Mutations in a minibinder against a SAV-6107-like HEPN domain

A leucine near the end of the target's last helix lay against two aromatic side chains of the starting binder. The target was a SAV-6107-like HEPN domain-containing protein from Burkholderiales, and the binder was a 94-residue minibinder. Nothing here was made or assayed; all structures and binding effects were computed.

Target sequence: MLRSFQRLASEPDAPVKQQATNAKDAVAWLQSAQVKLTDARQTAVSSGTRMDAAWDAVLMACLAVAAAQGWRITSDKGHHAAALEGAAQAVSLSVMAFDELDTLRDWRNRKYRAGFQVDSDELAEALELVESFLKTVANWFAEHHAKLLTRGLQP

Starting binder: SEKEEIEKALENGSIERLEKALAKLYLQSMDSGFNEDVYIEIFKILIEKAKEYGKKSGDEDDVEEVKDFLRSIEQFAKHLGSKEIVELVRKYLK

In silico complex, binder last:
């Protein structure tokens, strides 16, 4: 069962802290997530760089969800995993979809092993997964936080 | 057909439905890119519907909500580089 940001924040030394709902941060993170997805689509750079951008897109979308719900993710240990779990819970992601994204998160640990290479099929699957997740997050904002999103466009 | 989806969503719309439509339009533009010719008609629909609700309501709170919504459209248009929509909103805001 996926934990909410509130449940994650209740843990000792949690990398999830309460803050005021922040419309400008939410919009900025969504914009950054889309920039990262665009970067992940660039064939002129290595597949490893593209996979890094793909994960960054997921993470930034999760940070947008956190900002909309009044949470910030610190740089403390486990913050990527906490951001993903809390955001997945917030947008009602299926356990299967969460597990696929968590596999992408774990990919970063594997890339520091000698001989690690990114398979072109693995990259294509990651891009489809990231595109689907960003669409899920976008729909969630439109359904539950439309006013916050549109106000975040104002100076 | 995006125009038709927006018009149907707004047939019995509230300011809340207008906000959702604008949010969806913004998010779609981020994903698919912005084409001013395609989006202008949708923006005009949103602006006209917002003005209709403000006039019909007469409630000061609703009028302020409409003005805030129109300011959001203006900023959206600035972000996307649409000078035509920015000028259209400014014309309506007084």
């Amino acid at each position: 069962m996926l934990r909410s940001f509130q449940r994650l924040a209740s843990e000792p030394d949690a990398p999830v802290k309460q803050q005021a709902t922040n419309a400008k941060d939410a919009v900025a993170w969504l914009q950054s997530a889309q920039v990262k997805l665009t970067d992940a689509r660039q064939t002129a750079v290595s597949s490893g760089t593209r996979m890094d951008a793909a994960w960054d897109a997921v993470l930034m979308a999760c940070l947008a969800v956190a900002a909309a719900q009044g949470w910030r993710i610190t740089s403390d240990k486990g913050h990527h995993a906490a951001a993903l779990e809390g955001a997945a819970q917030a947008v009602s992601l299926s356990v299967m979809a969460f597990d696929e994204l968590d596999t992408l998160r774990d990919w970063r640990n594997r890339k520091y092993r000698a001989g690690f290479q990114v398979d072109s099929d693995e990259l294509a699957e990651a891009l489809e997964l990231v595109e689907s997740f960003l669409k899920t997050v976008a729909n969630w904002f439109a359904e539950h936080h439309a006013k916050l999103l549109t106000r975040g466009l104002q100076p | 057909s995006e125009k038709e989806e927006i018009e149907k969503a707004l047939e019995n719309g509230s300011i809340e439905r207008l906000e959702k439509a604008l949010a969806k339009l913004y998010l779609q533009s981020m994903d698919s890119g912005f084409n001013e010719d395609v989006y202008i008609e949708i923006f005009k629909i949103l602006i006209e519907k917002a003005k209709e609700y403000g006039k019909k309501s007469g409630d000061e709170d609703d009028v302020e909500e409409v003005k805030d919504f129109l300011r959001s459209i203006e900023q959206f248009a600035k972000h996307l580089g649409s000078k035509e929509i920015v000028e259209l909103v400014r014309k309506y805001l007084k």

That leucine, target L153, met binder Y26 on helix 2 and F76 on helix 4, the two helices forming the interface. Each design was built from and compared with the incumbent, the best design up to that point.

1. A23E/Y26N was predicted to be a large regression from the incumbent. Binder A23 had rested against target A146, while Y26 had hydrogen-bonded to target Q31 and covered L149 and L153. The variant could not be placed reliably. Crowding by the glutamate and loss of the ring were both plausible causes, and the starting design remained the incumbent.

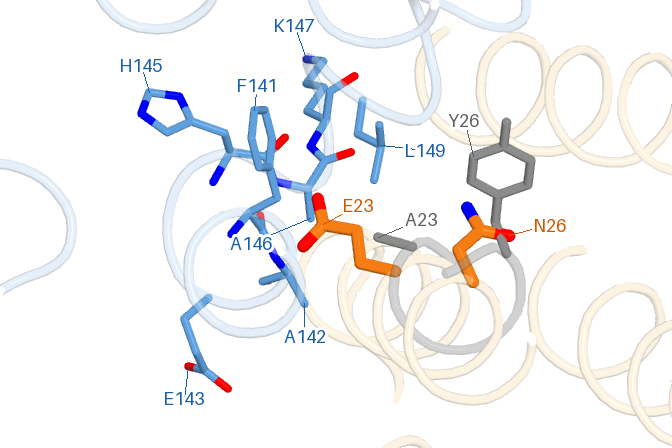
A23E/Y26N laid onto the earlier pose near target A146 and L149, with old side chains gray, new ones orange and target residues blue. Dashes in these pictures mark polar contacts in a single prediction; the description keeps to bonds found in a majority of the models.

2. Y26I/M30T appeared, in the model, to impair binding severely and was discarded. No dependable pose emerged. Binder M30 had lain against target L30 and Q31, next to the surface covered by Y26. Two shorter, beta-branched side chains may have failed to reach this patch, and they also suit a helix less well.

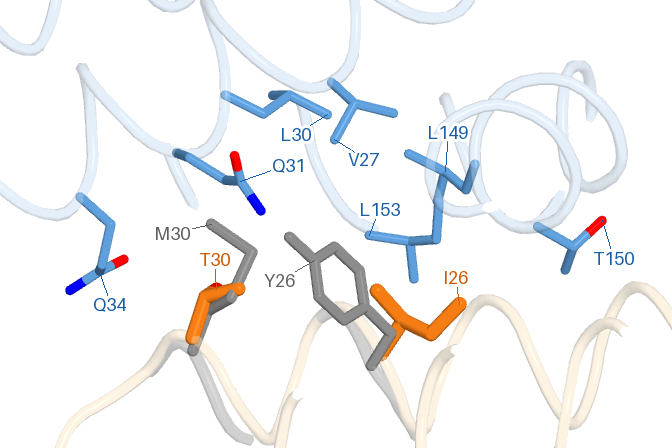
Y26I/M30T with target L30, Q31, L149 and L153.

3. The sequence containing A23K/F76Y was predicted to bind far more loosely and was dropped. Its placement was uncertain. Lysine brought length and charge to the position facing target A146, and tyrosine added a hydroxyl to the ring that had contacted target L153. Failure with either charge at binder position 23 hinted at limited space, although neither mutation was tested alone.

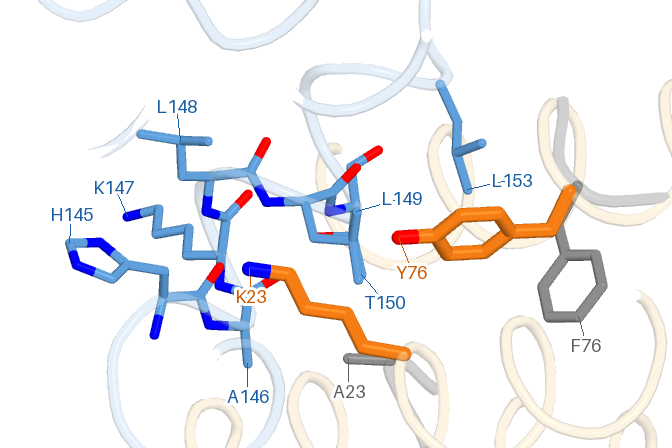
A23K/F76Y laid onto the earlier pose near target A146 and L153.

4. Following L22P/Q75E, the binder was expected to bind less tightly, and the incumbent stood. Binder L22 had contacted target T150, and Q75 had lain along target L153, Q154 and P155. The variant had no trustworthy pose. Proline lacks a backbone amide hydrogen and could have distorted helix 2, making it the likelier cause.

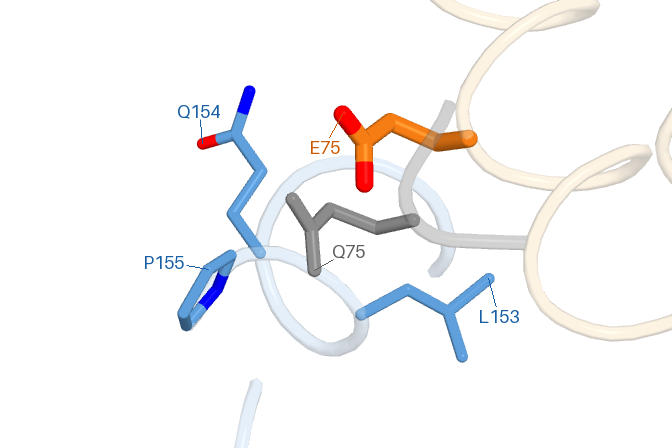
Q75E with target L153, Q154 and P155.

5. Predicted affinity for K24I/E65H stayed about the same, and neither mutation was kept. Binder I24 only grazed target A142, and H65 gave up the salt bridge to target K147. Elsewhere, binder D68 gained a hydrogen bond to target Q154, while E19, K20 and Y26 each lost a contact. The salt bridge seemed dispensable here, perhaps because water competes for exposed charges.

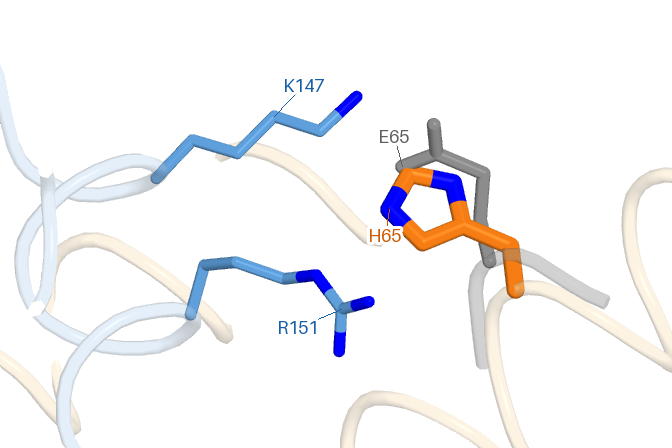
E65H with target K147 and R151.

6. Q75E/H79M was classified as strongly affinity-enhancing in the prediction and became the incumbent. Binder E75 lay along the same three target residues as the glutamine. H79 had brushed target Q31, whereas M79 brushed both Q31 and L153, and binder S72 gained a hydrogen bond to target R151. These small changes did not explain so large a gain, and neither mutation could be credited alone. The result did strengthen the case against the proline in design 4.

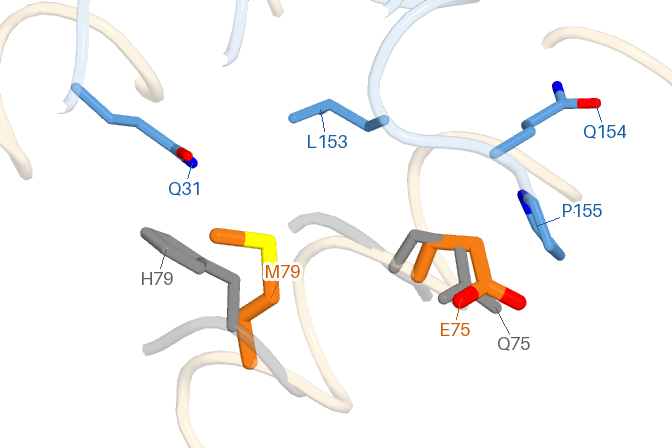
Q75E/H79M with target Q31, L153, Q154 and P155.

7. K24Y/E41A gave essentially no predicted change from the incumbent and was not retained. Binder Y24 preserved the lysine's contact with target A142 and added a hydrogen bond to E143. Position 41, on helix 3, had no consistent target contact with either side chain. The extra hydrogen bond thus brought no evident benefit.

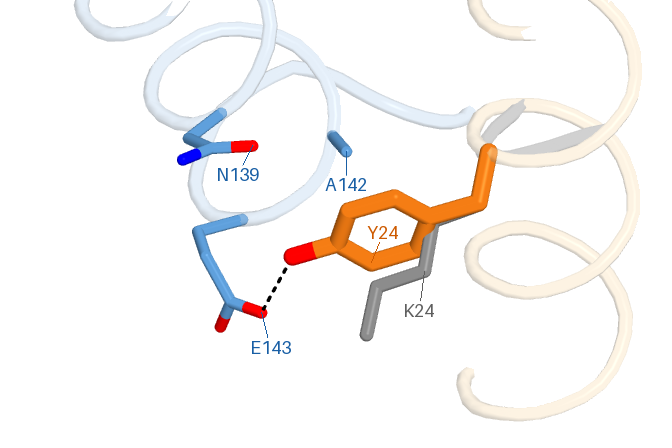
K24Y with target A142 and E143.

8. E19Y/K24Y appeared to improve modelled binding and replaced the incumbent. Binder E19 had contacted target K147, hydrogen-bonded to T150 and formed a salt bridge with R151. Y19 instead lay across target A146, K147 and T150, while Y24 made no lasting contact. Binder D68 gained a hydrogen bond to target Q154, and S72 lost its bond to R151. Because K24Y had been neutral in design 7, E19Y was the probable source, its ring covering methyl groups and the lysine's hydrocarbon stem.

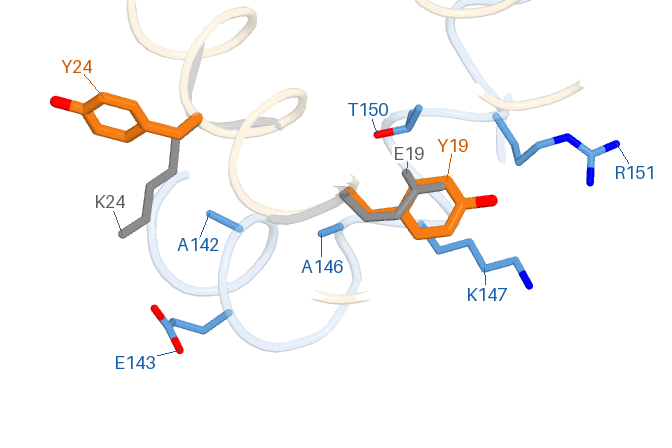
E19Y/K24Y with target A142, A146, K147, T150 and R151.

9. The sequence containing L27H/E75Q was computed to bind much more loosely and was set aside. No reliable pose was obtained. Binder L27 had sat among target A138, A142 and L149, a nonpolar patch where histidine might lack hydrogen-bonding partners. E75Q also undid half of design 6, so the loss could have been shared.

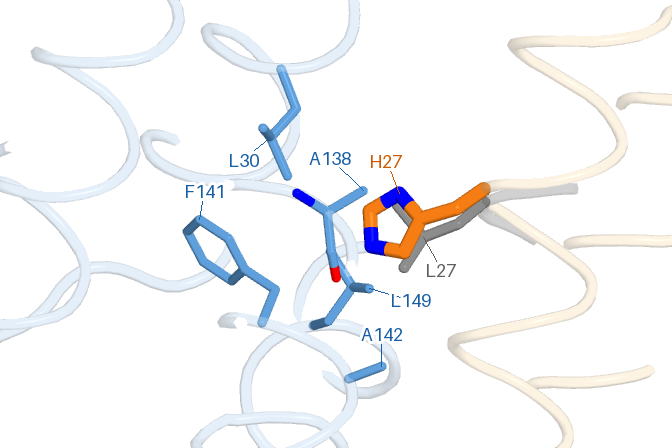
L27H with target A138, A142 and L149.

10. Following Y26L/E75M, the binder was expected to bind far less tightly, and both mutations were rejected. Binder L26 still met target L149 and L153 but lost the tyrosine's contact with V27 and hydrogen bond to Q31. M75 matched the glutamate's contacts, while binder D68 lost its salt bridge to target R151 and a hydrogen bond to Q154. Leucine may have been too small to span both target helices, though removal of the charge at position 75 could also have mattered.

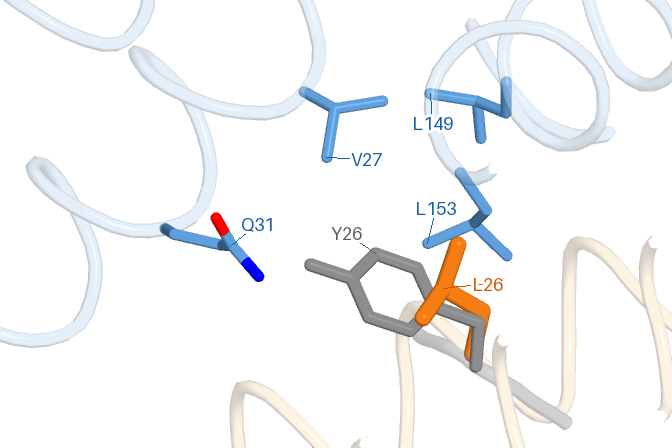
Y26L with target V27, Q31, L149 and L153.

11. Predicted affinity for K20L/A23F fell sharply, leaving the incumbent in place. The complex could not be modelled with confidence. Binder K20 had contacted target A146 and formed a salt bridge with E143, which leucine could not reproduce. A ring at binder position 23 probably crowded target A146, consistent with the earlier results for glutamate and lysine.

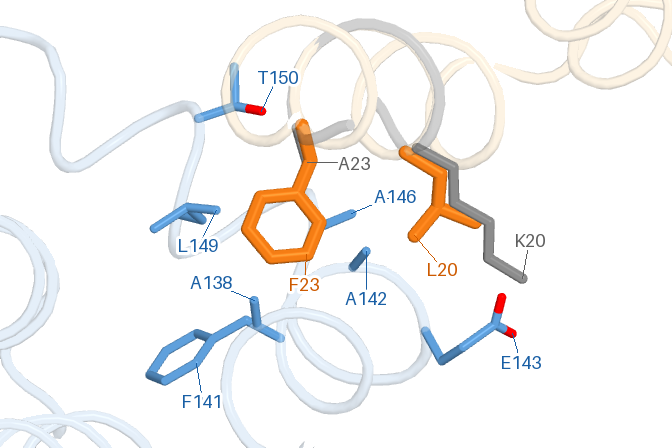
K20L/A23F laid onto the earlier pose near target E143 and A146.

12. E65A/F76L was classified as affinity-reducing in the prediction and was not kept. Binder A65 lost the salt bridge to target K147, and L76 scarcely reached L153. New contacts from binder A23 to target A142 and binder M30 to target Q34 did not compensate. Since design 5 had tolerated losing that salt bridge, removal of the ring was the likelier cause.

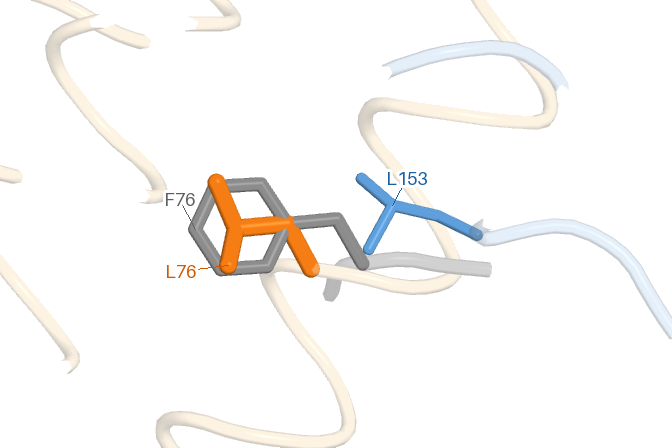
F76L with target L153.

13. K20A/L22V was predicted to be roughly level with the incumbent, which stayed. Binder A20 lost the salt bridge to target E143 and only skimmed A146, while V22 maintained contact with T150. Binder Y19 added a backbone hydrogen bond to that threonine, and F69 also came against it. Tolerance of the missing lysine pointed further toward A23F as the problem in design 11.

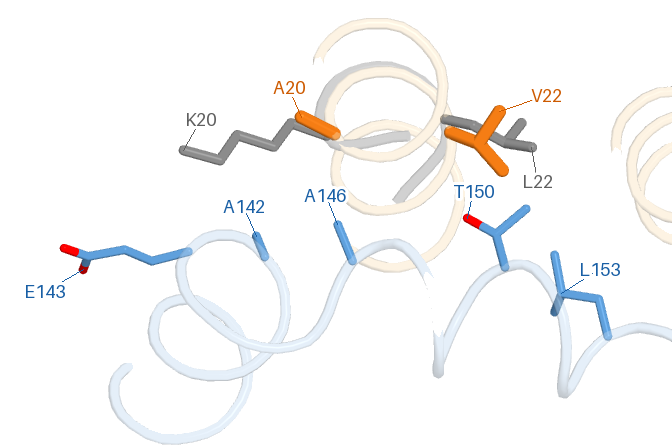
K20A/L22V with target E143, A146 and T150.

14. D68H/M79K appeared to impair computed binding greatly and was discarded. Binder H68 retained a backbone hydrogen bond to target Q154 but lost the aspartate's other bond to it and the salt bridge with R151. K79 grazed target L153 and no longer reached Q31, while binder A23 gained contact with target A142. Losing an acid near arginine or placing a charge beside leucine could each have been costly.

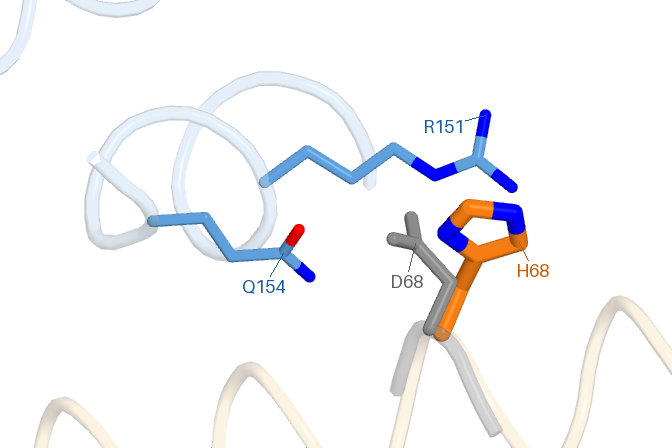
D68H with target R151 and Q154.

15. The sequence containing Y26F/L27F was predicted to bind more tightly and became the incumbent. Binder F26 gave up the hydrogen bond to target Q31 but lay against V27, L30, Q31, L149 and L153. Binder F27 kept target A138 and L149, exchanging A142 for L30 and F141. Binder A23 and M30 gained contacts with target A142 and Q34, respectively. The rings probably filled the nonpolar surface between the target helices more fully, although their contributions were not separated.

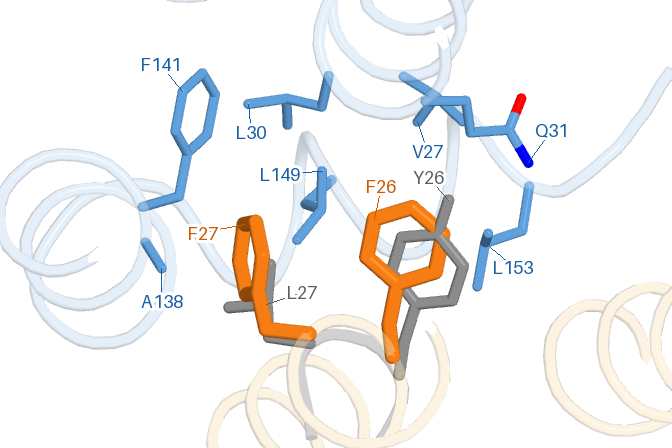
Y26F/L27F with target V27, L30, A138, F141, L149 and L153.

Design 15 was the best overall, carrying E19Y/K24Y/Y26F/L27F/Q75E/H79M. It had a confidently modelled interface and was predicted to bind far better than the starting design.

Final binder: SEKEEIEKALENGSIERLYKALAYLFFQSMDSGFNEDVYIEIFKILIEKAKEYGKKSGDEDDVEEVKDFLRSIEEFAKMLGSKEIVELVRKYLK

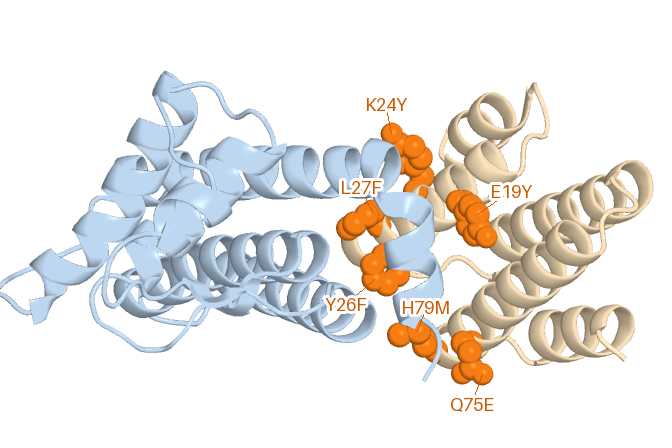
The final complex, with the target pale blue, the binder pale orange and side chains that differ from the start as orange spheres.

The predictions favored a largely nonpolar center, with phenylalanines at binder positions 26, 27 and 76 and methionine at 30 covering target L30, F141, L149 and L153. They also favored alanine at binder position 23, opposite target A146, and tyrosine at 19, over target K147 and T150. Near the target's C terminus, the preferred binder combination was D68 and S72, hydrogen-bonding to target Q154, together with E75 and M79. Binder positions 20, 24 and 65 appeared more permissive. Because mutations came in pairs, the features to avoid remained inferences: bulk at binder position 23, proline in helix 2, smaller or more polar side chains at 26, 27, 30 and 76, and replacement of the acids at 68 and 75.